User: A phenylalanine stands out among the strands of my target, the C-terminal domain of a NatK-like sensor histidine kinase from Clostridium. I have a nanobody to pair with it.

Target: MDNNDIESAEKYLKKITKSVESLNLKVNTGNPFADAVISEKYNICINKNIEFKCNVKIPPNFKIDPFDLCILLANALDNAIEASDKIAQKNMLKFIHIRTILNKSFIIFEIKNSILGYLSENNLTTSKDDASNHGLGLLIIKNTANKYLGTTYIETSENLFTLNIMLQT

Starting nanobody: QVQLQESGGGLVQPGGSLRLSCAASGSIYKFALVGWYRQVPGKERELVATIYRGGFTFFADSARGRFTISRGNAKNTVYLQMNNLKPEDTAVYYCWSQKGYDEDDETWGQGTQVTVSS

The predicted pose of the binder on its target:
């Protein structure tokens, strides 16, 4: 199981890296693995009519295992895409904004995405629609953040969901 | 320009407690981060604790479990409660804030001395 996940991640990274090199990409975080993951998810957002904004900067001396970084970003962005994609109303804006908050001692990845406001309290439990994949993704993010003495924090409002992932450097 | 002023430092015996206060000249809720660093002479400043705007808190390993950080009701005050103090906690403690998402928007207080005598 862990070996298959690692081999899949390595193959995925190589494929994305090659695609990034062959394209004129706008994503430049300072980390080529983050660039590859974010560019892939950006393309998915285009296909799903999700507005995507990226203000991610990763210092070159930030020590994070490339697989852990890819796992964090991919799971966080996949969750955001899935949640935004559930908005069926034609006049509702679908958006994702990922950014970093930088400090000498830690980095915070902030991932904001649109949610449908009528799904607030009453639909959280019922719209947990066999959400085994949702729960697994957040658990993976939390466990990975713990490897870097970090944590996660979720904020919700009427139309906005925010996941914060903090890692110590 | 927002100004930060620390108070509450002093001399304490090992195992004792202190509460540091930081008063800002404006609302701390317009900062992305606010918190505390400390510095032992001859060493770099190190993080102790911070609060992200949404209420999320973070502690260095040396402080986790012993220290707590909170915001005051007046929206311009940050507290650091330090319990079970050890001699290695002896340092100058700085209130610190970061307005935006880039490191270059930092503001520092003047510092308050905490001394834990063995």

Reply: All structures here are computed, and every effect is judged from a modelled interface, with nothing measured in a lab. Numbering runs sequentially along each chain, with no antibody scheme. Each variant is compared with the template, the best design so far.

User: Up, down or flat: binding with glycine in place of Asp102, in CDR3?

Reply: Down, by prediction. Neither the starting nanobody nor this variant docks reliably, so contacts cannot explain it.

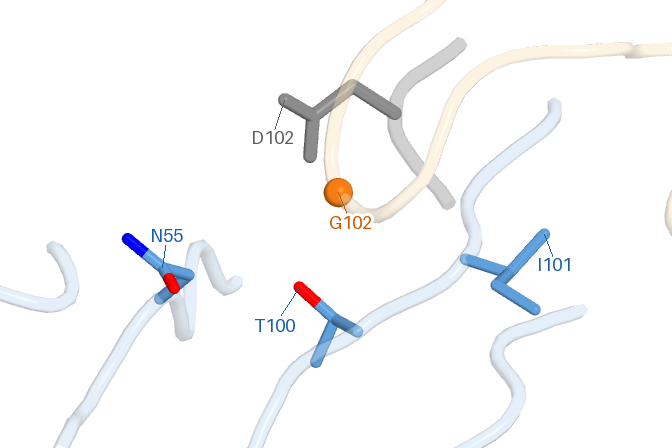
Glycine in place of Asp102 near target Thr100 and Ile101, with the old side chain gray, the new orange and target residues blue. Throughout, dashed lines are the polar contacts of just the one model drawn; the text follows the consensus of the predictions, so the two can differ.

User: Does isoleucine in place of Tyr101, next door, strengthen binding?

Reply: No, predicted binding weakens. An aromatic ring gives way to a branched chain, but without a dependable pose the cause is unclear.

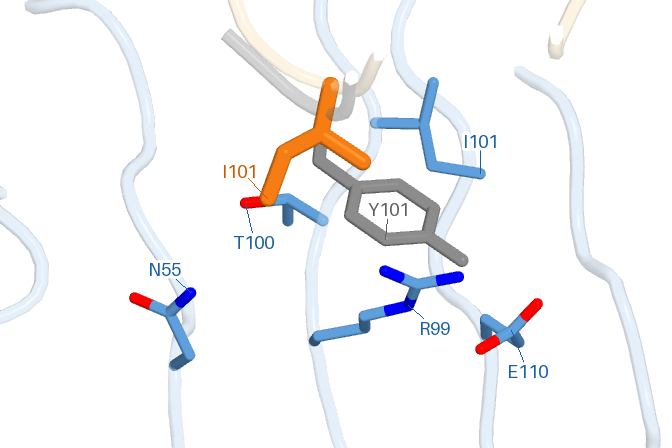
Isoleucine in place of Tyr101, with target Arg99, Ile101 and Glu110.

User: Give me a call on serine in place of Trp96, at the base of CDR3.

Reply: Cut it; modelled binding worsens. Much hydrophobic surface goes, though docking remains too uncertain to say what it touched.

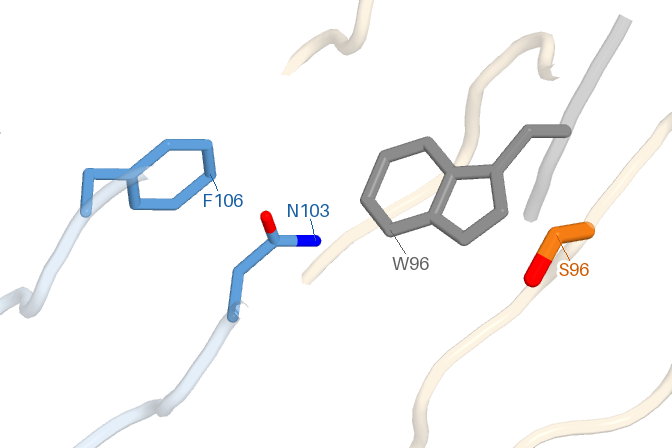
Serine in place of Trp96, with target Asn103 and Phe106.

User: Is phenylalanine in place of Tyr52 in CDR2, with proline in place of Glu103 in CDR3, an improvement?

Reply: No, it is predicted to be on par. The complex is still unsettled, so the tie says little about either position.

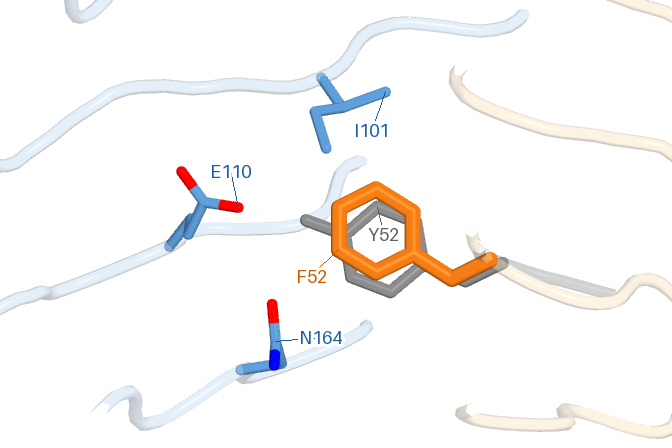
Phenylalanine in place of Tyr52, with target Ile101, Glu110 and Asn164.

User: Which way does binding go with tryptophan in place of Phe56, in CDR2?

Reply: Far up, in the prediction, and a credible pose appears. Trp56 lies against target Phe106, Thr151, Met166 and Gln168. Its broader ring probably covers this partly hydrophobic patch well enough to anchor the nanobody. This becomes the template.

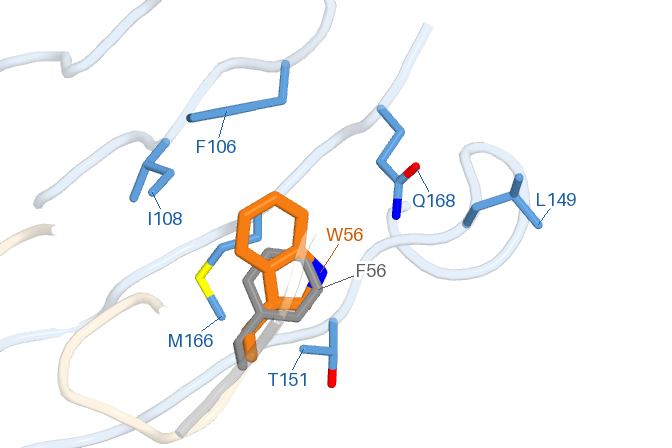
Tryptophan in place of Phe56, with target Phe106, Thr151, Met166 and Gln168.

User: Does threonine in place of Arg53, also in CDR2, give stronger binding?

Reply: No, predicted binding is far weaker. Arg53 forms salt bridges with target Glu110 and Glu155. Threonine has neither the charge nor the reach, which may be why the pose becomes unreliable.

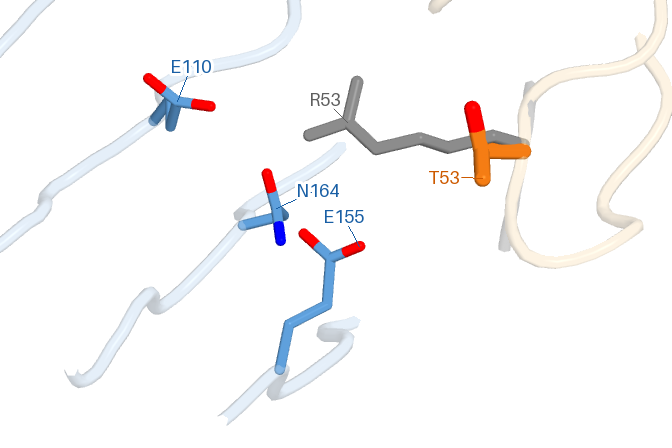
Threonine in place of Arg53, with target Glu110, Glu155 and Asn164.

User: Keep or cut alanine in place of Tyr101?

Reply: Cut; computed binding falls steeply. The template's tyrosine rests on target Arg99, Thr100, Ile101 and Glu110. A methyl group can hardly span that surface, and no trustworthy pose remains.

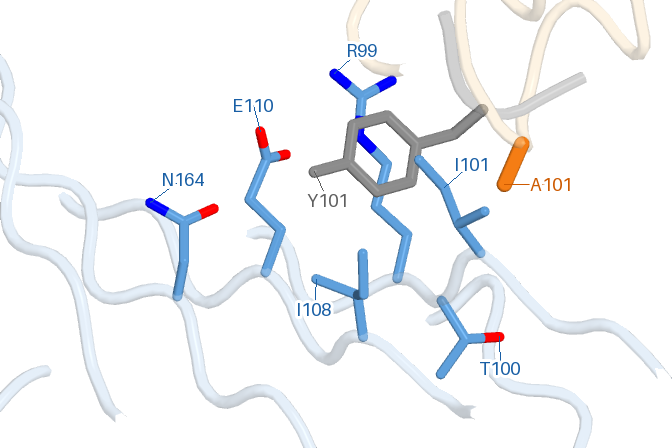
Alanine in place of Tyr101, with target Arg99, Thr100, Ile101 and Glu110.

User: Is valine in place of Tyr101 an improvement on the template?

Reply: No, it is a large predicted step backward, again without settled docking. Given the isoleucine and alanine results, hydrophobicity alone seems a poor substitute for tyrosine's long, flat side chain.

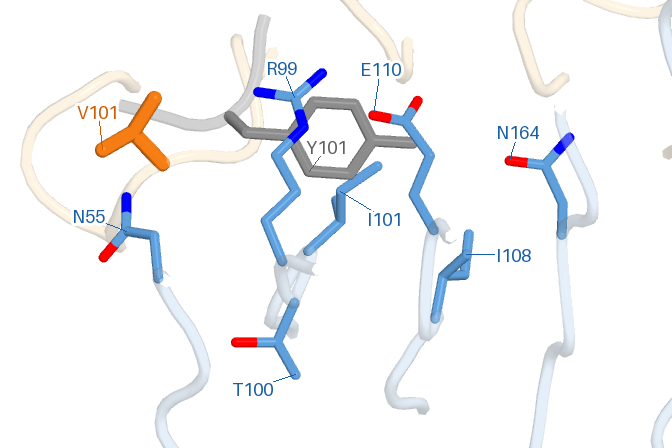
Valine in place of Tyr101, with target Arg99, Ile101 and Glu110.

User: Up, down or flat with tyrosine in place of Gly54, in CDR2?

Reply: Sharply down, as modelled. Gly54 only grazes target Tyr153, yet the variant loses its defined pose. The loop may lack room for a ring, or need a backbone shape that glycine allows.

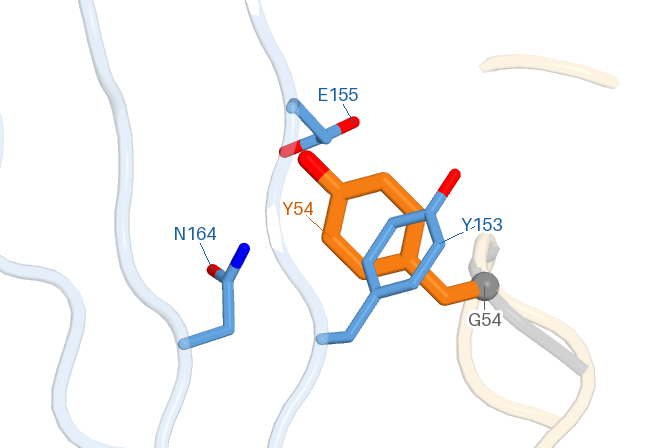
Tyrosine in place of Gly54, with target Tyr153, Glu155 and Asn164.

User: Does phenylalanine in place of Leu33, in CDR1, tighten binding?

Reply: Yes, much stronger binding is predicted. Leucine touches target Phe106, while phenylalanine also reaches Ile108, plausibly filling that hydrophobic space better. Elsewhere, binder Tyr37 and Arg53 gain hydrogen bonds to target Ser105 and Asn164 respectively, and binder Tyr52 meets target Ile101. Binder Glu44 gives up its salt bridge to target Lys104, and binder Phe58 leaves Ser105. This is the new template.

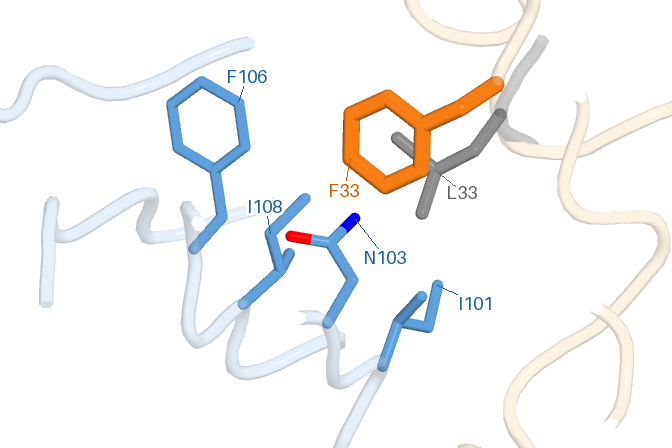
Phenylalanine in place of Leu33, with target Phe106 and Ile108.

User: What is your call on leucine in place of Arg53 plus phenylalanine in place of Tyr101?

Reply: Cut; expected binding is far worse, and the docking turns uncertain. Leucine cannot reproduce arginine's bonds to target Glu110, Glu155 and Asn164. Phenylalanine keeps the kind of ring that lay on target Arg99 and Ile101 but lacks the hydroxyl. The threonine variant makes losing arginine a likely cause, though these replacements cannot be separated.

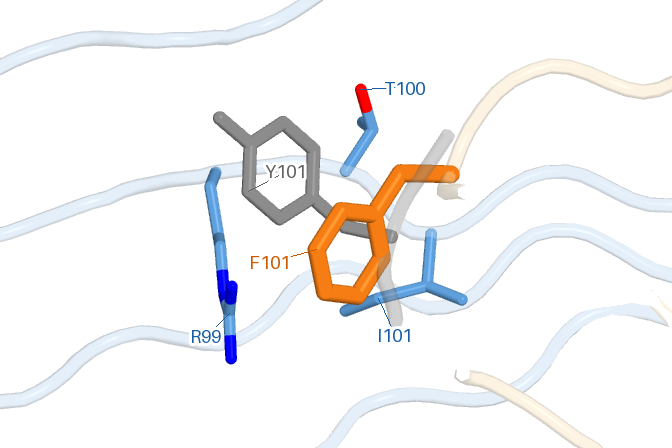
Phenylalanine in place of Tyr101, with target Arg99, Thr100 and Ile101.

User: Is tryptophan in place of Tyr52, with serine in place of Phe58, a better CDR2?

Reply: No, the prediction is a major setback, with a shifted pose. Tyr52 nestles among target Ile101, Ile108, Tyr153, Asn164 and Met166. Tryptophan adds Thr151 and Thr152 but loses Ile101 and tyrosine's hydrogen bond to Asn164. Phe58 lies on target Phe106 and Gln168, whereas serine just brushes Ser105. Despite some new packing elsewhere, binder Arg53 parts from target Glu110, Tyr37 from Ser105, and Leu47 from Phe106. Either replacement could be responsible.

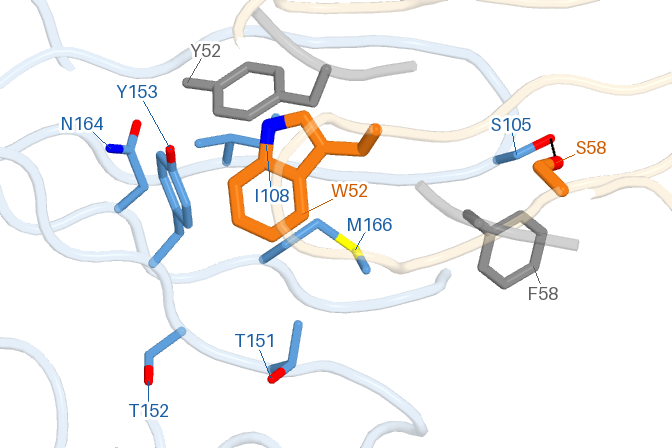
Tryptophan in place of Tyr52 and serine in place of Phe58, with target Ser105, Ile108, Tyr153 and Asn164.

User: Up, down or flat for proline in place of Glu103 on its own?

Reply: Flat, by prediction. Glutamate skims target Leu102 and proline sits more fully against it, but the extra contact brings no evident benefit. The template keeps glutamate.

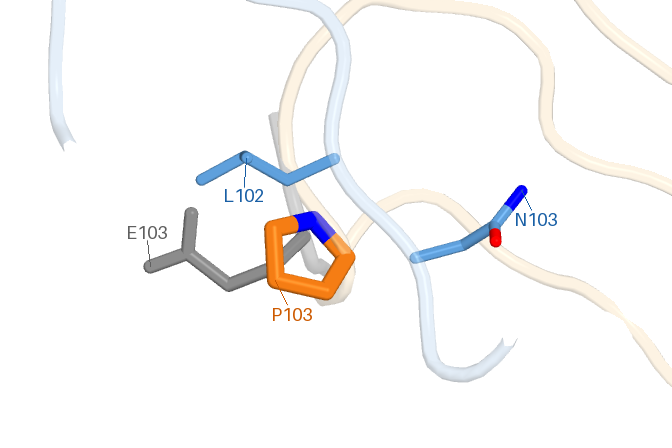
Proline in place of Glu103, with target Leu102 and Asn103.

User: Does glutamate in place of Tyr101 bring stronger binding?

Reply: No, modelled binding weakens greatly. Glutamate forms a salt bridge with target Arg99 and still touches Ile101, while binder Phe33 and Tyr37 pick up contacts. However, binder Tyr52 loses target Tyr153 and Asn164, hydrogen bond included. The charge pair apparently cannot make up for the missing ring and the disturbed packing.

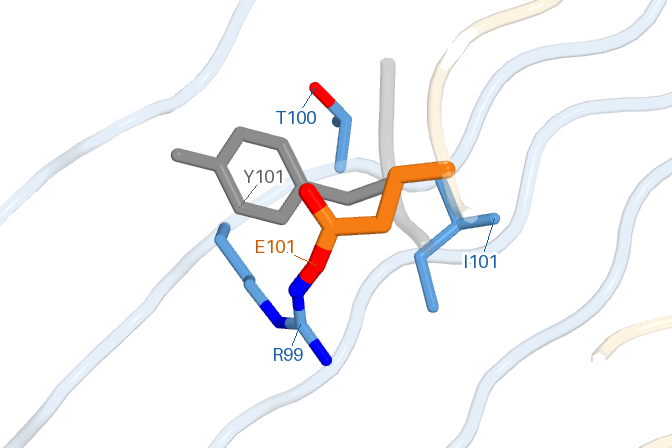
Glutamate in place of Tyr101, with target Arg99, Thr100 and Ile101.

User: Keep or cut isoleucine in place of Ala32 in CDR1, with serine in place of Lys99 in CDR3?

Reply: Keep; predicted binding improves, and both enter the template. Alanine scarcely reaches target Ile101, while isoleucine packs against it. Neither lysine nor serine at binder position 99 holds a lasting contact. The added hydrophobic packing is a plausible explanation, but no variant isolates it.

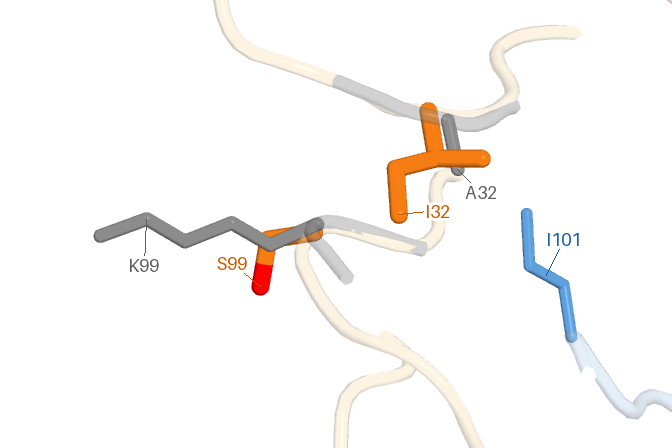
Isoleucine in place of Ala32 and serine in place of Lys99, with target Ile101.

User: Is serine in place of Lys30, in CDR1, an improvement?

Reply: No, it is computed to be about level. Neither side chain engages the target consistently, and the template keeps lysine.

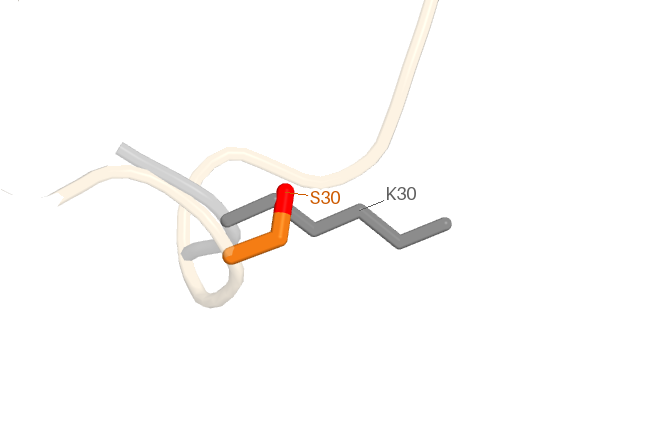
Serine in place of Lys30, with no target residue close enough to draw.

User: Which design comes out best overall?

Reply: The one carrying Ile32, Phe33, Trp56 and Ser99. It has a confidently modelled interface and is predicted to bind far better than the start.

Its sequence: QVQLQESGGGLVQPGGSLRLSCAASGSIYKFIFVGWYRQVPGKERELVATIYRGGWTFFADSARGRFTISRGNAKNTVYLQMNNLKPEDTAVYYCWSQSGYDEDDETWGQGTQVTVSS

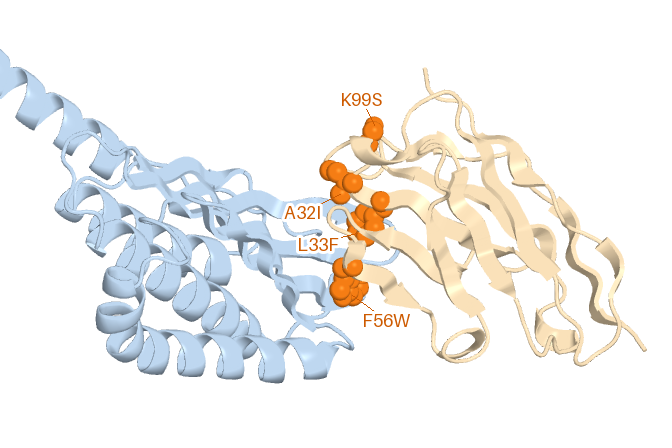
The whole final complex, target pale blue and nanobody pale orange, with side chains that differ from the start as orange spheres.

User: So what does this target want from a binder?

Reply: The predictions favor aromatic cover around target Phe106. The clearest gains come from binder Trp56, which extends to target Met166, and Phe33, which reaches Ile108. Binder Leu47 and Phe58 also border Phe106. Target Ile101 is covered by binder Ile32, Tyr52 and Tyr101, suggesting a need for sizeable hydrophobic partners.

Beside that packing, they favor a long positive side chain, binder Arg53, at target Glu110 and Glu155, with Tyr52 and Arg53 hydrogen-bonding to Asn164. Binder Gly54 offers its backbone to target Tyr153, and Tyr101 pairs backbone to backbone with target Leu102. Binder Tyr37, Trp96, Gln98, Glu103 and Glu106 hold the target stretch from Leu102 to Ser105, though the evidence on their individual roles is thin.

The predictions argue against removing the charge at binder position 53, putting a bulky ring at 54, using aliphatic or acidic residues at 101, or enlarging 52 while shrinking 58. A new contact appears to be worth little if it unsettles the packing around it.